# Mutating a minibinder against a Corynebacterium YbjN domain-containing protein

The starting design is a 63-residue helical minibinder that meets its target, a YbjN domain-containing protein from Corynebacterium, mainly through its first helix, the end of its third helix and its tail.

Target sequence: MATETPETTETFTPLSFERATKAFDELGWQYDANEKTQTLQTGFSGIGMQVKFLAPNVIVATTVAVDAVKADRFEKLMAWARDYNLNNAYPSVSAFQDKENDLAALGVAYTMPGYWDYTEEQFRAHLTSAIDGVVNTCLAFLETFAPDVHQQVTQAQQQA

Starting design: SKFSQEELKKYLKLFGEQGVILDSVKERYERLKALVEKSDGEEVLKEASEFVNEIKKKYFKRP

The predicted pose of the binder on its target:
């Protein structure tokens, strides 16, 4: 019969929506929570995004649609997204066309797999890396397709 | 943390253009945007500044 060692005990727990809100609270990150949809709405560097629990996984995702990127840019955006996915391990990107509103938009997503348990430190580090990846990808998209918006977002971030 | 009427107009325009404004704050955004367009009264500027600071903290933080 094994005897427990008293020095340290790492706790591994399943992913959950409550772990995401707790991590945000502990990091001082403000957000809006919707418990019915298991979705946390927030933003970083002027990039709005969602953190969603869709059992068993935590998904960090956004869709970036700005007025400057019109629907006729869609084929160019598809090519950009294809090259992005080929040259970057994460996050995943997709091109969307909304002809009704005359927009082409970039979808950006990263899924933290929940098929195993995480310590608090592992969860926080992985979540932070996922958010970093989504932000950087969105900024790269804006720099290429809407440089004036990119400049405005960057200036607002520096003033914050 | 308190902004002039002109600064508030710029931030509120940016928030709308970026799609930062979500359903959870949309009514408050629209009301304050309309108020700031028509007034530079102390109470309007204070309330709108608090909103702008909230959105900056919520959407412009660093990961």

All structures and outcomes here are computed by a model, not measured in an experiment.

On the binder's first helix, Tyr11, Leu14 and Gln18 lie along the target helix bearing Gln152, Val153 and Gln159. Binder residues Lys58, Tyr59 and Lys61 form backbone hydrogen bonds with the target's Gly43 to Gly46 stretch, and binder Phe60 rests against target Gly46 and Ala156. Each candidate is made from, and compared with, the parent sequence, meaning the best design so far.

## K56R and F60D

What happens with arginine in the third helix and aspartate in the tail? The pair is predicted to be damaging, and the model cannot place the binder reliably. In the parent, Lys56 touches target Ala160, while Phe60 lies on target Gly46 and Ala156. A small charged group probably suits that nonpolar surface poorly, though either mutation could contribute.

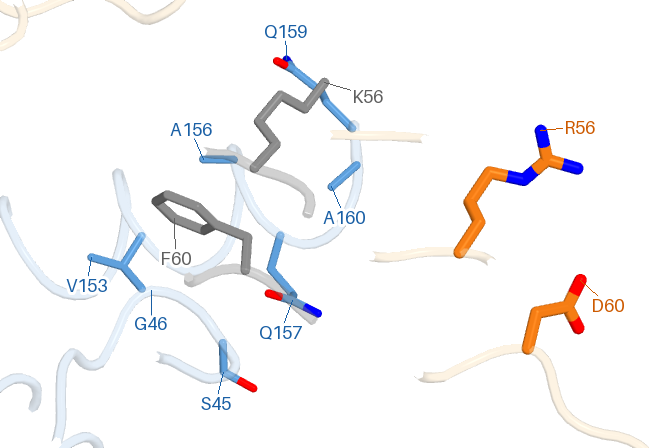
F60D and K56R on the parent's pose near target Gly46, Ala156 and Ala160, with old side chains gray, new ones orange and target residues blue. Only one of the repeated predictions is pictured each time, with dashes for its possible hydrogen bonds; some don't hold up in repeat predictions, and the text doesn't count them.

## F60Y and R62K

How do two conservative tail mutations fare? This candidate comes out behind in the prediction, with no dependable pose. Tyrosine adds a hydroxyl to the ring lying on target Gly46 and Ala156, while Arg62 only grazes the target. The hydroxyl may fit badly, but the two effects cannot be separated.

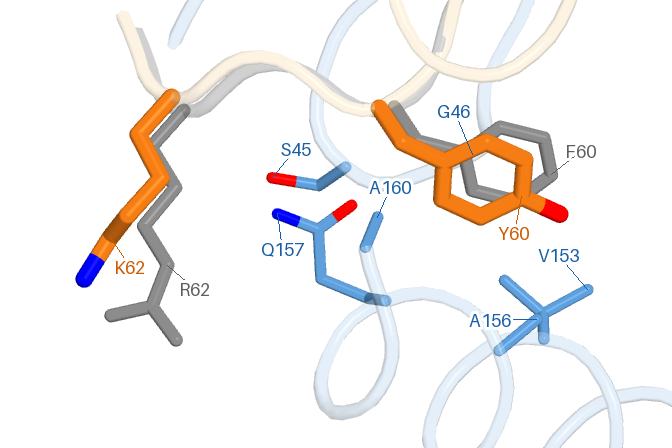
F60Y and R62K, with target Gly46, Ala156 and Gln157.

## F60R

Can arginine stand in for the binder's Phe60? By the model, the candidate is less likely to bind, and its placement is uncertain. This lone mutation suggests that a flexible, charged chain cannot replace a flat hydrophobic ring against target Gly46 and Ala156.

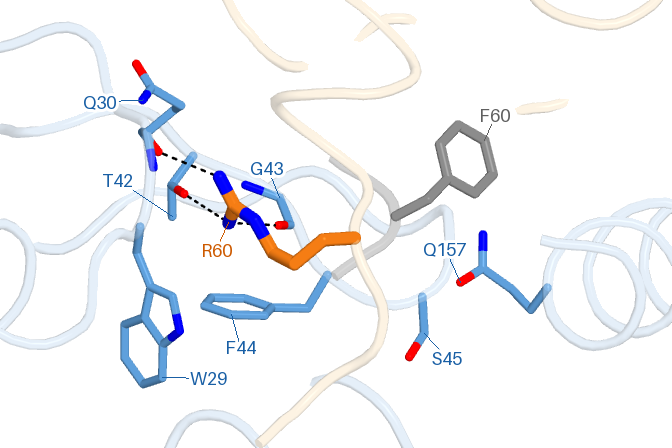
F60R, with target Trp29, Phe44, Ser45 and Gln157.

## F60G

What if position 60 has no side chain? Glycine is predicted to be damaging, and no clear pose emerges. It removes the ring that covers target Gly46 and Ala156, and probably loosens the tail too.

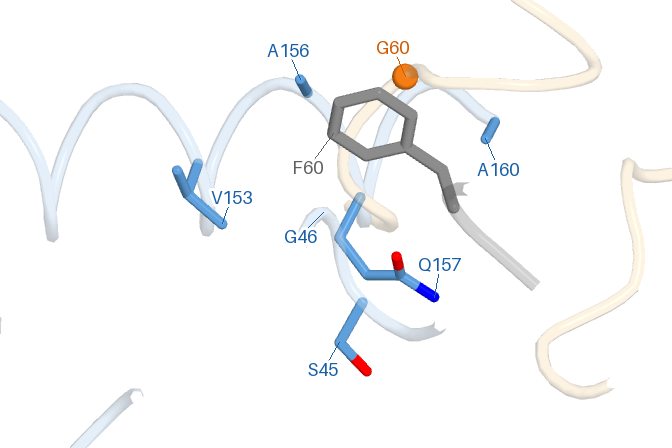
F60G on the parent's pose, near target Gly46, Ala156 and Gln157.

## E17R, Q18M and D23E

What comes of two mutations in the first helix and one in the following loop? The candidate comes out far ahead in the prediction and becomes the parent sequence. Where Glu17 scarcely reaches the target, Arg17 forms salt bridges with target Asp67 and Asp148 and a hydrogen bond to target Gln152. Met18 gives up glutamine's hydrogen bond to the target's Gly46 backbone but still lies against target Val153. Position 23 makes no lasting contact either way, and binder Pro63 leaves target Ile131. Charge pairing and nonpolar packing are plausible reasons, though no mutation is tested alone.

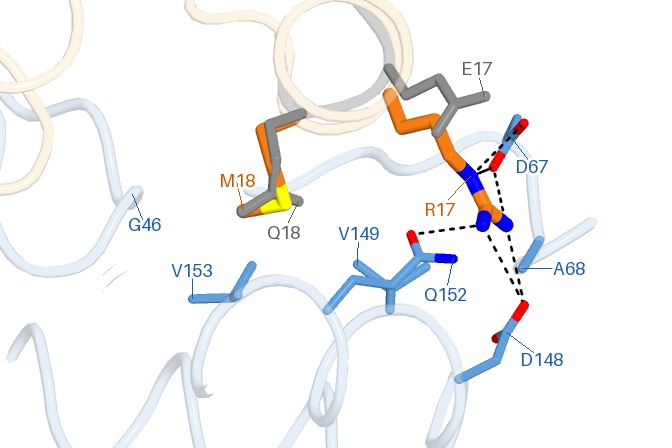
E17R and Q18M, with target Asp67, Asp148, Gln152 and Val153.

## Y11L and K56L

How does leucine do in both the first and third helices? The pair is predicted to be advantageous, and both mutations are carried forward. Leu11 touches target Ala156, as Tyr11 does in the current parent. Leu56 settles against target Ala160, whereas Lys56 now only brushes target Ala156. Leucine plausibly suits these small nonpolar neighbours, but the credit cannot be divided.

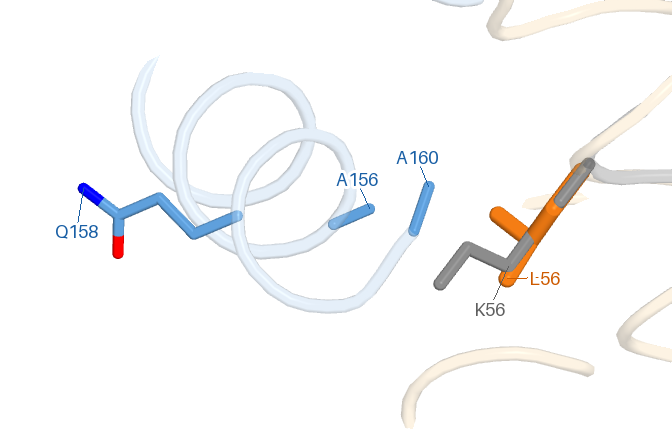
K56L, with target Ala156, Gln158 and Ala160.

## L14F, R17D and K58R

What follows from a larger residue at 14, a reversed charge at 17 and arginine at 58? The model finds this candidate less likely to bind. Phe14 keeps leucine's contacts with target Gln152 and Val153. Asp17 loses arginine's salt bridges and puts a negative charge beside target Asp67, a likely source of repulsion even though binder Lys13 now pairs with that residue. Arg58 still touches target Gln30 but lacks lysine's bonds to target Asp32 and Gly43, which may also matter.

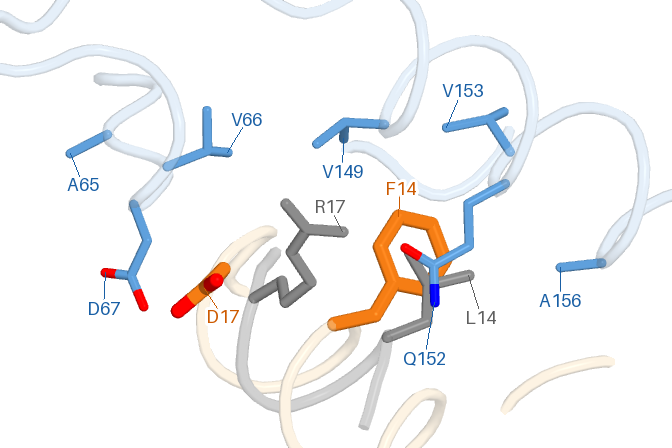
R17D and L14F, with target Asp67, Gln152 and Val153.

## L11K, L14I and K57R

What about two mutations along the first helix and one in the third? Together they are predicted to be severely damaging, leaving no trustworthy pose. In the parent, Leu11 and Leu14 cover target Ala156, Gln152 and Val153, and Lys57 touches target Gln30. Added charge at 11 or altered branching at 14 could spoil the helix packing, but the cause is unresolved.

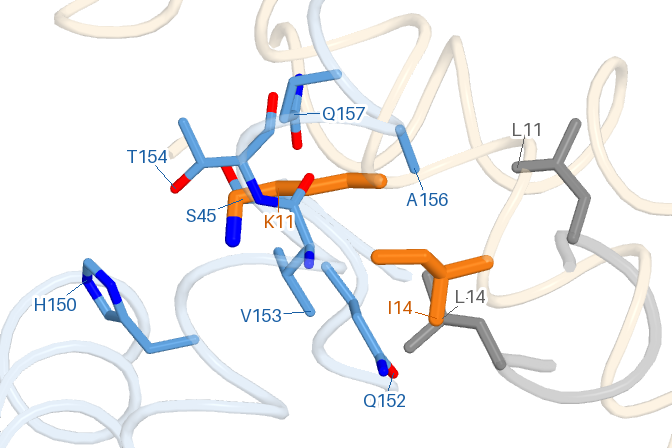
L14I and L11K on the parent's pose, near target Gln152, Val153 and Ala156.

## V20A

What does a smaller side chain do in the loop after the first helix? Alanine comes out far behind in the prediction. Val20 only skims target Gly46 and Gly48, and Ala20 holds no stable contact. The binder shifts, losing contacts from Leu22 to target Gln41, Phe60 to target Gln157 and Lys61 to target Gly43. Valine's own contacts hardly explain so large an effect; it may help shape the loop.

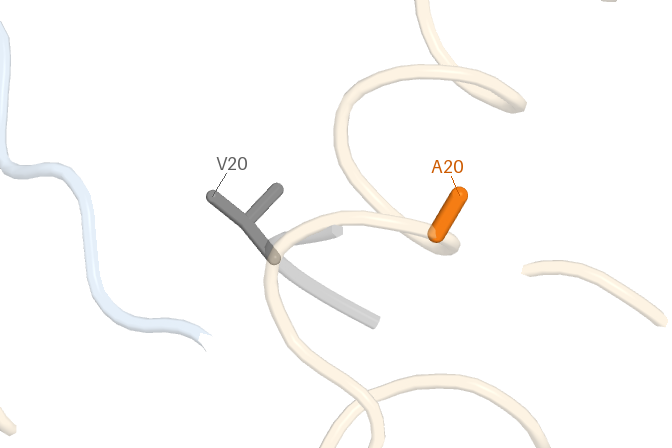
V20A, with no target residue close enough to be drawn.

## R17V, L56Y and Y59N

How does the binder take valine in its first helix with tyrosine and asparagine in its third? It is much less likely to bind, by the model, which finds no convincing placement. Valine cannot make Arg17's salt bridges, tyrosine is bulkier than Leu56 beside target Ala160, and asparagine lacks the ring that Tyr59 lays on target Thr42, Gly43 and Gly48. Any of these could be responsible.

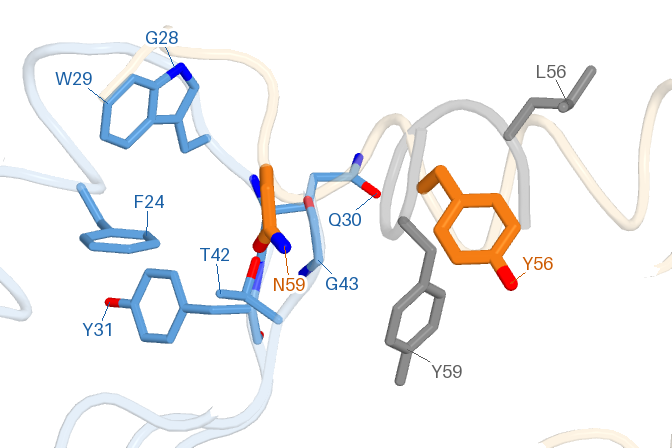
Y59N and L56Y on the parent's pose, near target Gln30, Thr42 and Gly43.

## L22T

What does threonine do in place of a loop leucine? The mutation is predicted to be advantageous and joins the parent sequence. Leu22 simply leans on target Gln41, while Thr22 keeps that contact and hydrogen-bonds to target Asp32. Nearby, the backbones of binder Met18 and Glu23 gain hydrogen bonds to target Gly48 and Gln41, and binder Val20 closes onto target Gly46. A small hydroxyl-bearing residue seems to seat the loop better on these polar strands, outweighing losses that include binder Arg17's salt bridge to target Asp148.

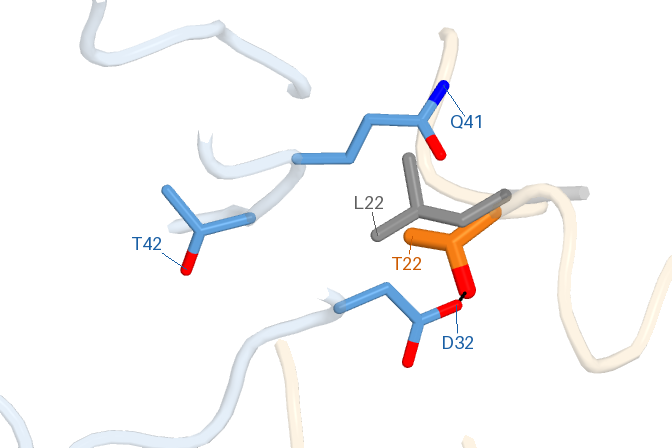
L22T, with target Asp32, Gln41 and Thr42.

## Y59R and R62L

What if arginine goes to position 59 and leucine to 62? The prediction puts this candidate far behind, without a settled pose. Tyr59 lies on target Gln30, Thr42 and Gly43, and its backbone bonds to target Phe44, Ser45 and Gly46. Arg62 makes only glancing contact, so losing the tyrosine is the likelier cause, though it is not isolated.

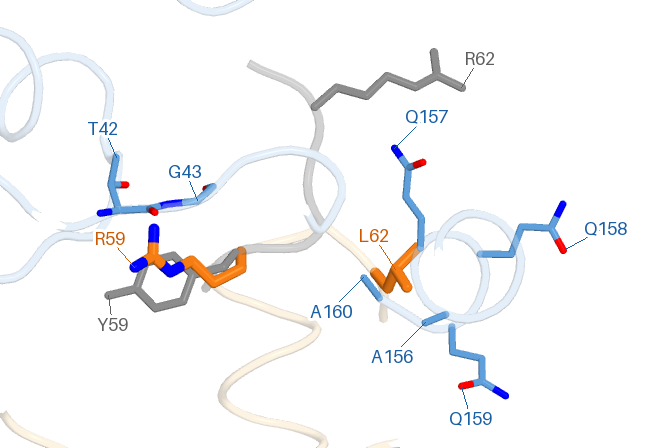
Y59R and R62L on the parent's pose, near target Thr42, Gly43 and Gln157.

## F3Y

Does a hydroxyl near the binder's N-terminus matter? It is predicted to be tolerated, with essentially no change, and the parent stays. Either ring just brushes target Gln159, so the hydroxyl probably has little to act on.

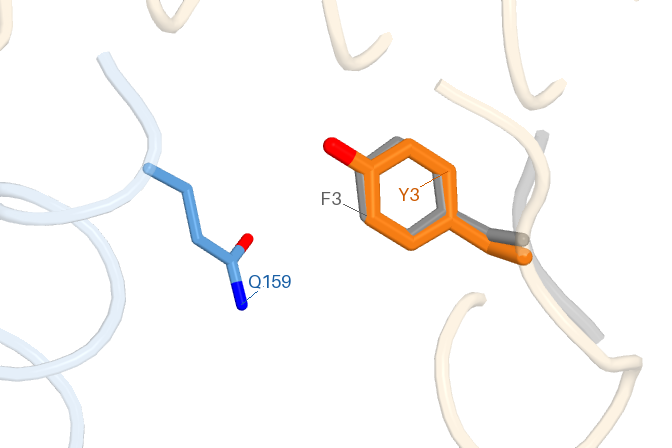
F3Y, with target Gln159.

## V20L

How does a larger side chain fare at position 20? Leucine comes out about level in the prediction and is not adopted. Like valine, it rests on target Gly46. Set beside the alanine result, this suggests that the position needs some hydrophobic bulk but gains nothing from more.

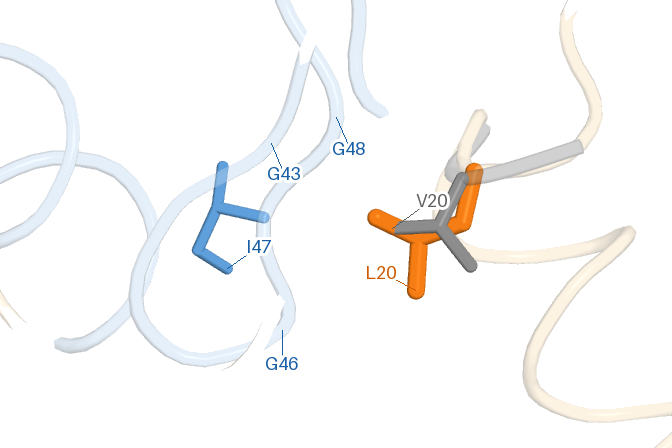
V20L, with target Gly43, Gly46, Ile47 and Gly48.

## K58G

What does glycine do near the end of the third helix? It is predicted to be highly damaging, and the pose becomes unreliable. In this parent, Lys58 rests against target Gln30, a modest contact for so large an effect. Glycine may also fray the helix and unsettle the backbone bonds of neighbouring Tyr59.

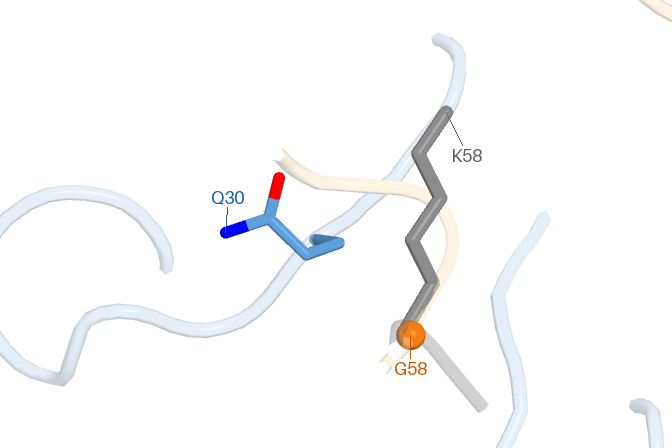
K58G on the parent's pose, near target Gln30.

## K13Q and F60A

How do glutamine in the first helix and alanine in the tail fare? The candidate is far less likely to bind, by the model, and has no well-defined pose. Lys13 hardly touches target Asp67, whereas Phe60 spans target Gly46, Ala156 and Gln157. Earlier single mutations point to the missing ring, though K13Q may contribute.

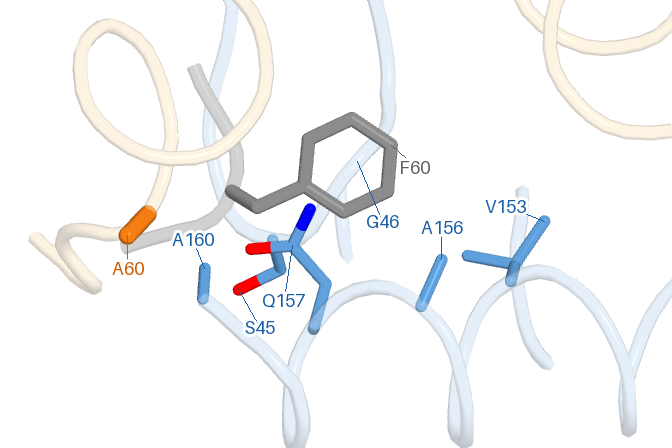
F60A, with target Gly46, Ala156 and Gln157.

## F60N

What does a polar amide do at position 60? Asparagine falls far behind in the prediction. It replaces phenylalanine's packing on target Gly46 and Ala156 with hydrogen bonds to their backbones, and touches target Gln157 and Ala160. Salt bridges to target Asp148 and Asp32 return, but binder Met18, Val20 and Thr22 lose contacts with target Gly48, Gly46 and Asp32, respectively. The new polar bonds apparently cannot make up for the ring.

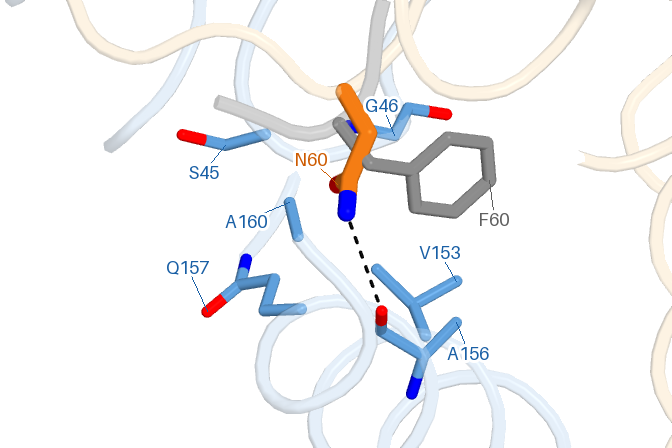
F60N, with target Gly46, Ala156, Gln157 and Ala160.

## K13Y, M18Q and T22S

What results from tyrosine at 13, glutamine back at 18 and serine at 22? The combination is predicted to be strongly damaging. Tyr13 lacks even lysine's faint contact with target Asp67. Gln18 bonds to the target's Gly46 backbone and still touches target Val153, but loses methionine's contacts with target Leu142 and Gly48. Ser22 only grazes target Asp32, without threonine's hydrogen bond, and binder residues 20, 23 and 24 lose contacts too. The loop seems to come unseated, though no one mutation can be blamed.

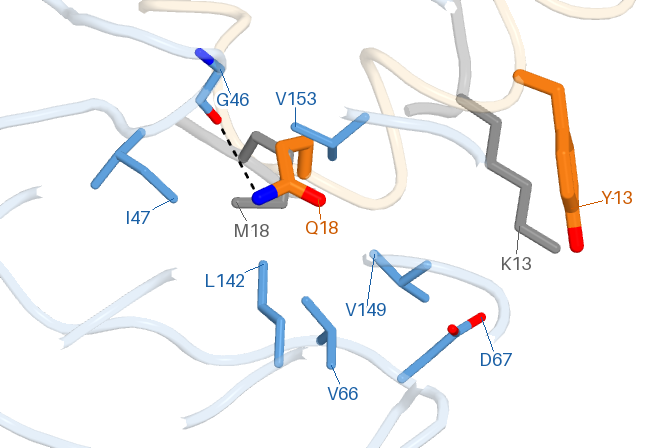
M18Q and K13Y, with target Gly46, Asp67, Leu142 and Val153.

## What this target wants from a binder

The best design carries Y11L, E17R, Q18M, L22T, D23E and K56L. It comes out far ahead of the start in the prediction, with a confidently modelled interface.

Final design: SKFSQEELKKLLKLFGRMGVITESVKERYERLKALVEKSDGEEVLKEASEFVNEILKKYFKRP

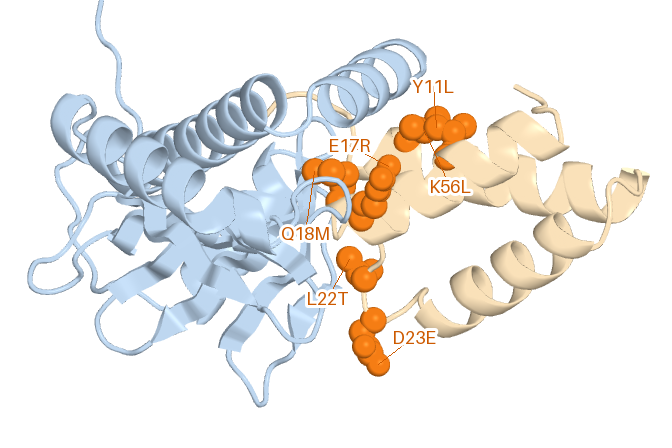
The final complex, with the target pale blue, the binder pale orange and side chains that differ from the start as orange spheres.

In the binder's first helix, the predictions favor nonpolar Leu14 and Met18 against target Val153, with methionine also reaching target Leu142, and positive Arg17 beside target Asp67. In the following loop, they favor valine or leucine at 20 over target Gly46, and threonine at 22 bonding to target Asp32.

Toward the binder's C-terminus, they favor Leu56 by target Ala156 and Ala160, Lys58 on target Gln30, and aromatic Tyr59, whose backbone joins that of Lys61 in gripping the target's Phe44 to Gly46 stretch. Phe60 is best kept on target Gly46, Ala156 and Gln157, since every candidate replacing it falls behind.

Single mutations give the firmest predicted warnings: avoid alanine at 20, glycine at 58, and arginine, glycine or asparagine at 60. Combined mutations also argue, less directly, against a negative charge at 17 and against losing the ring at 59.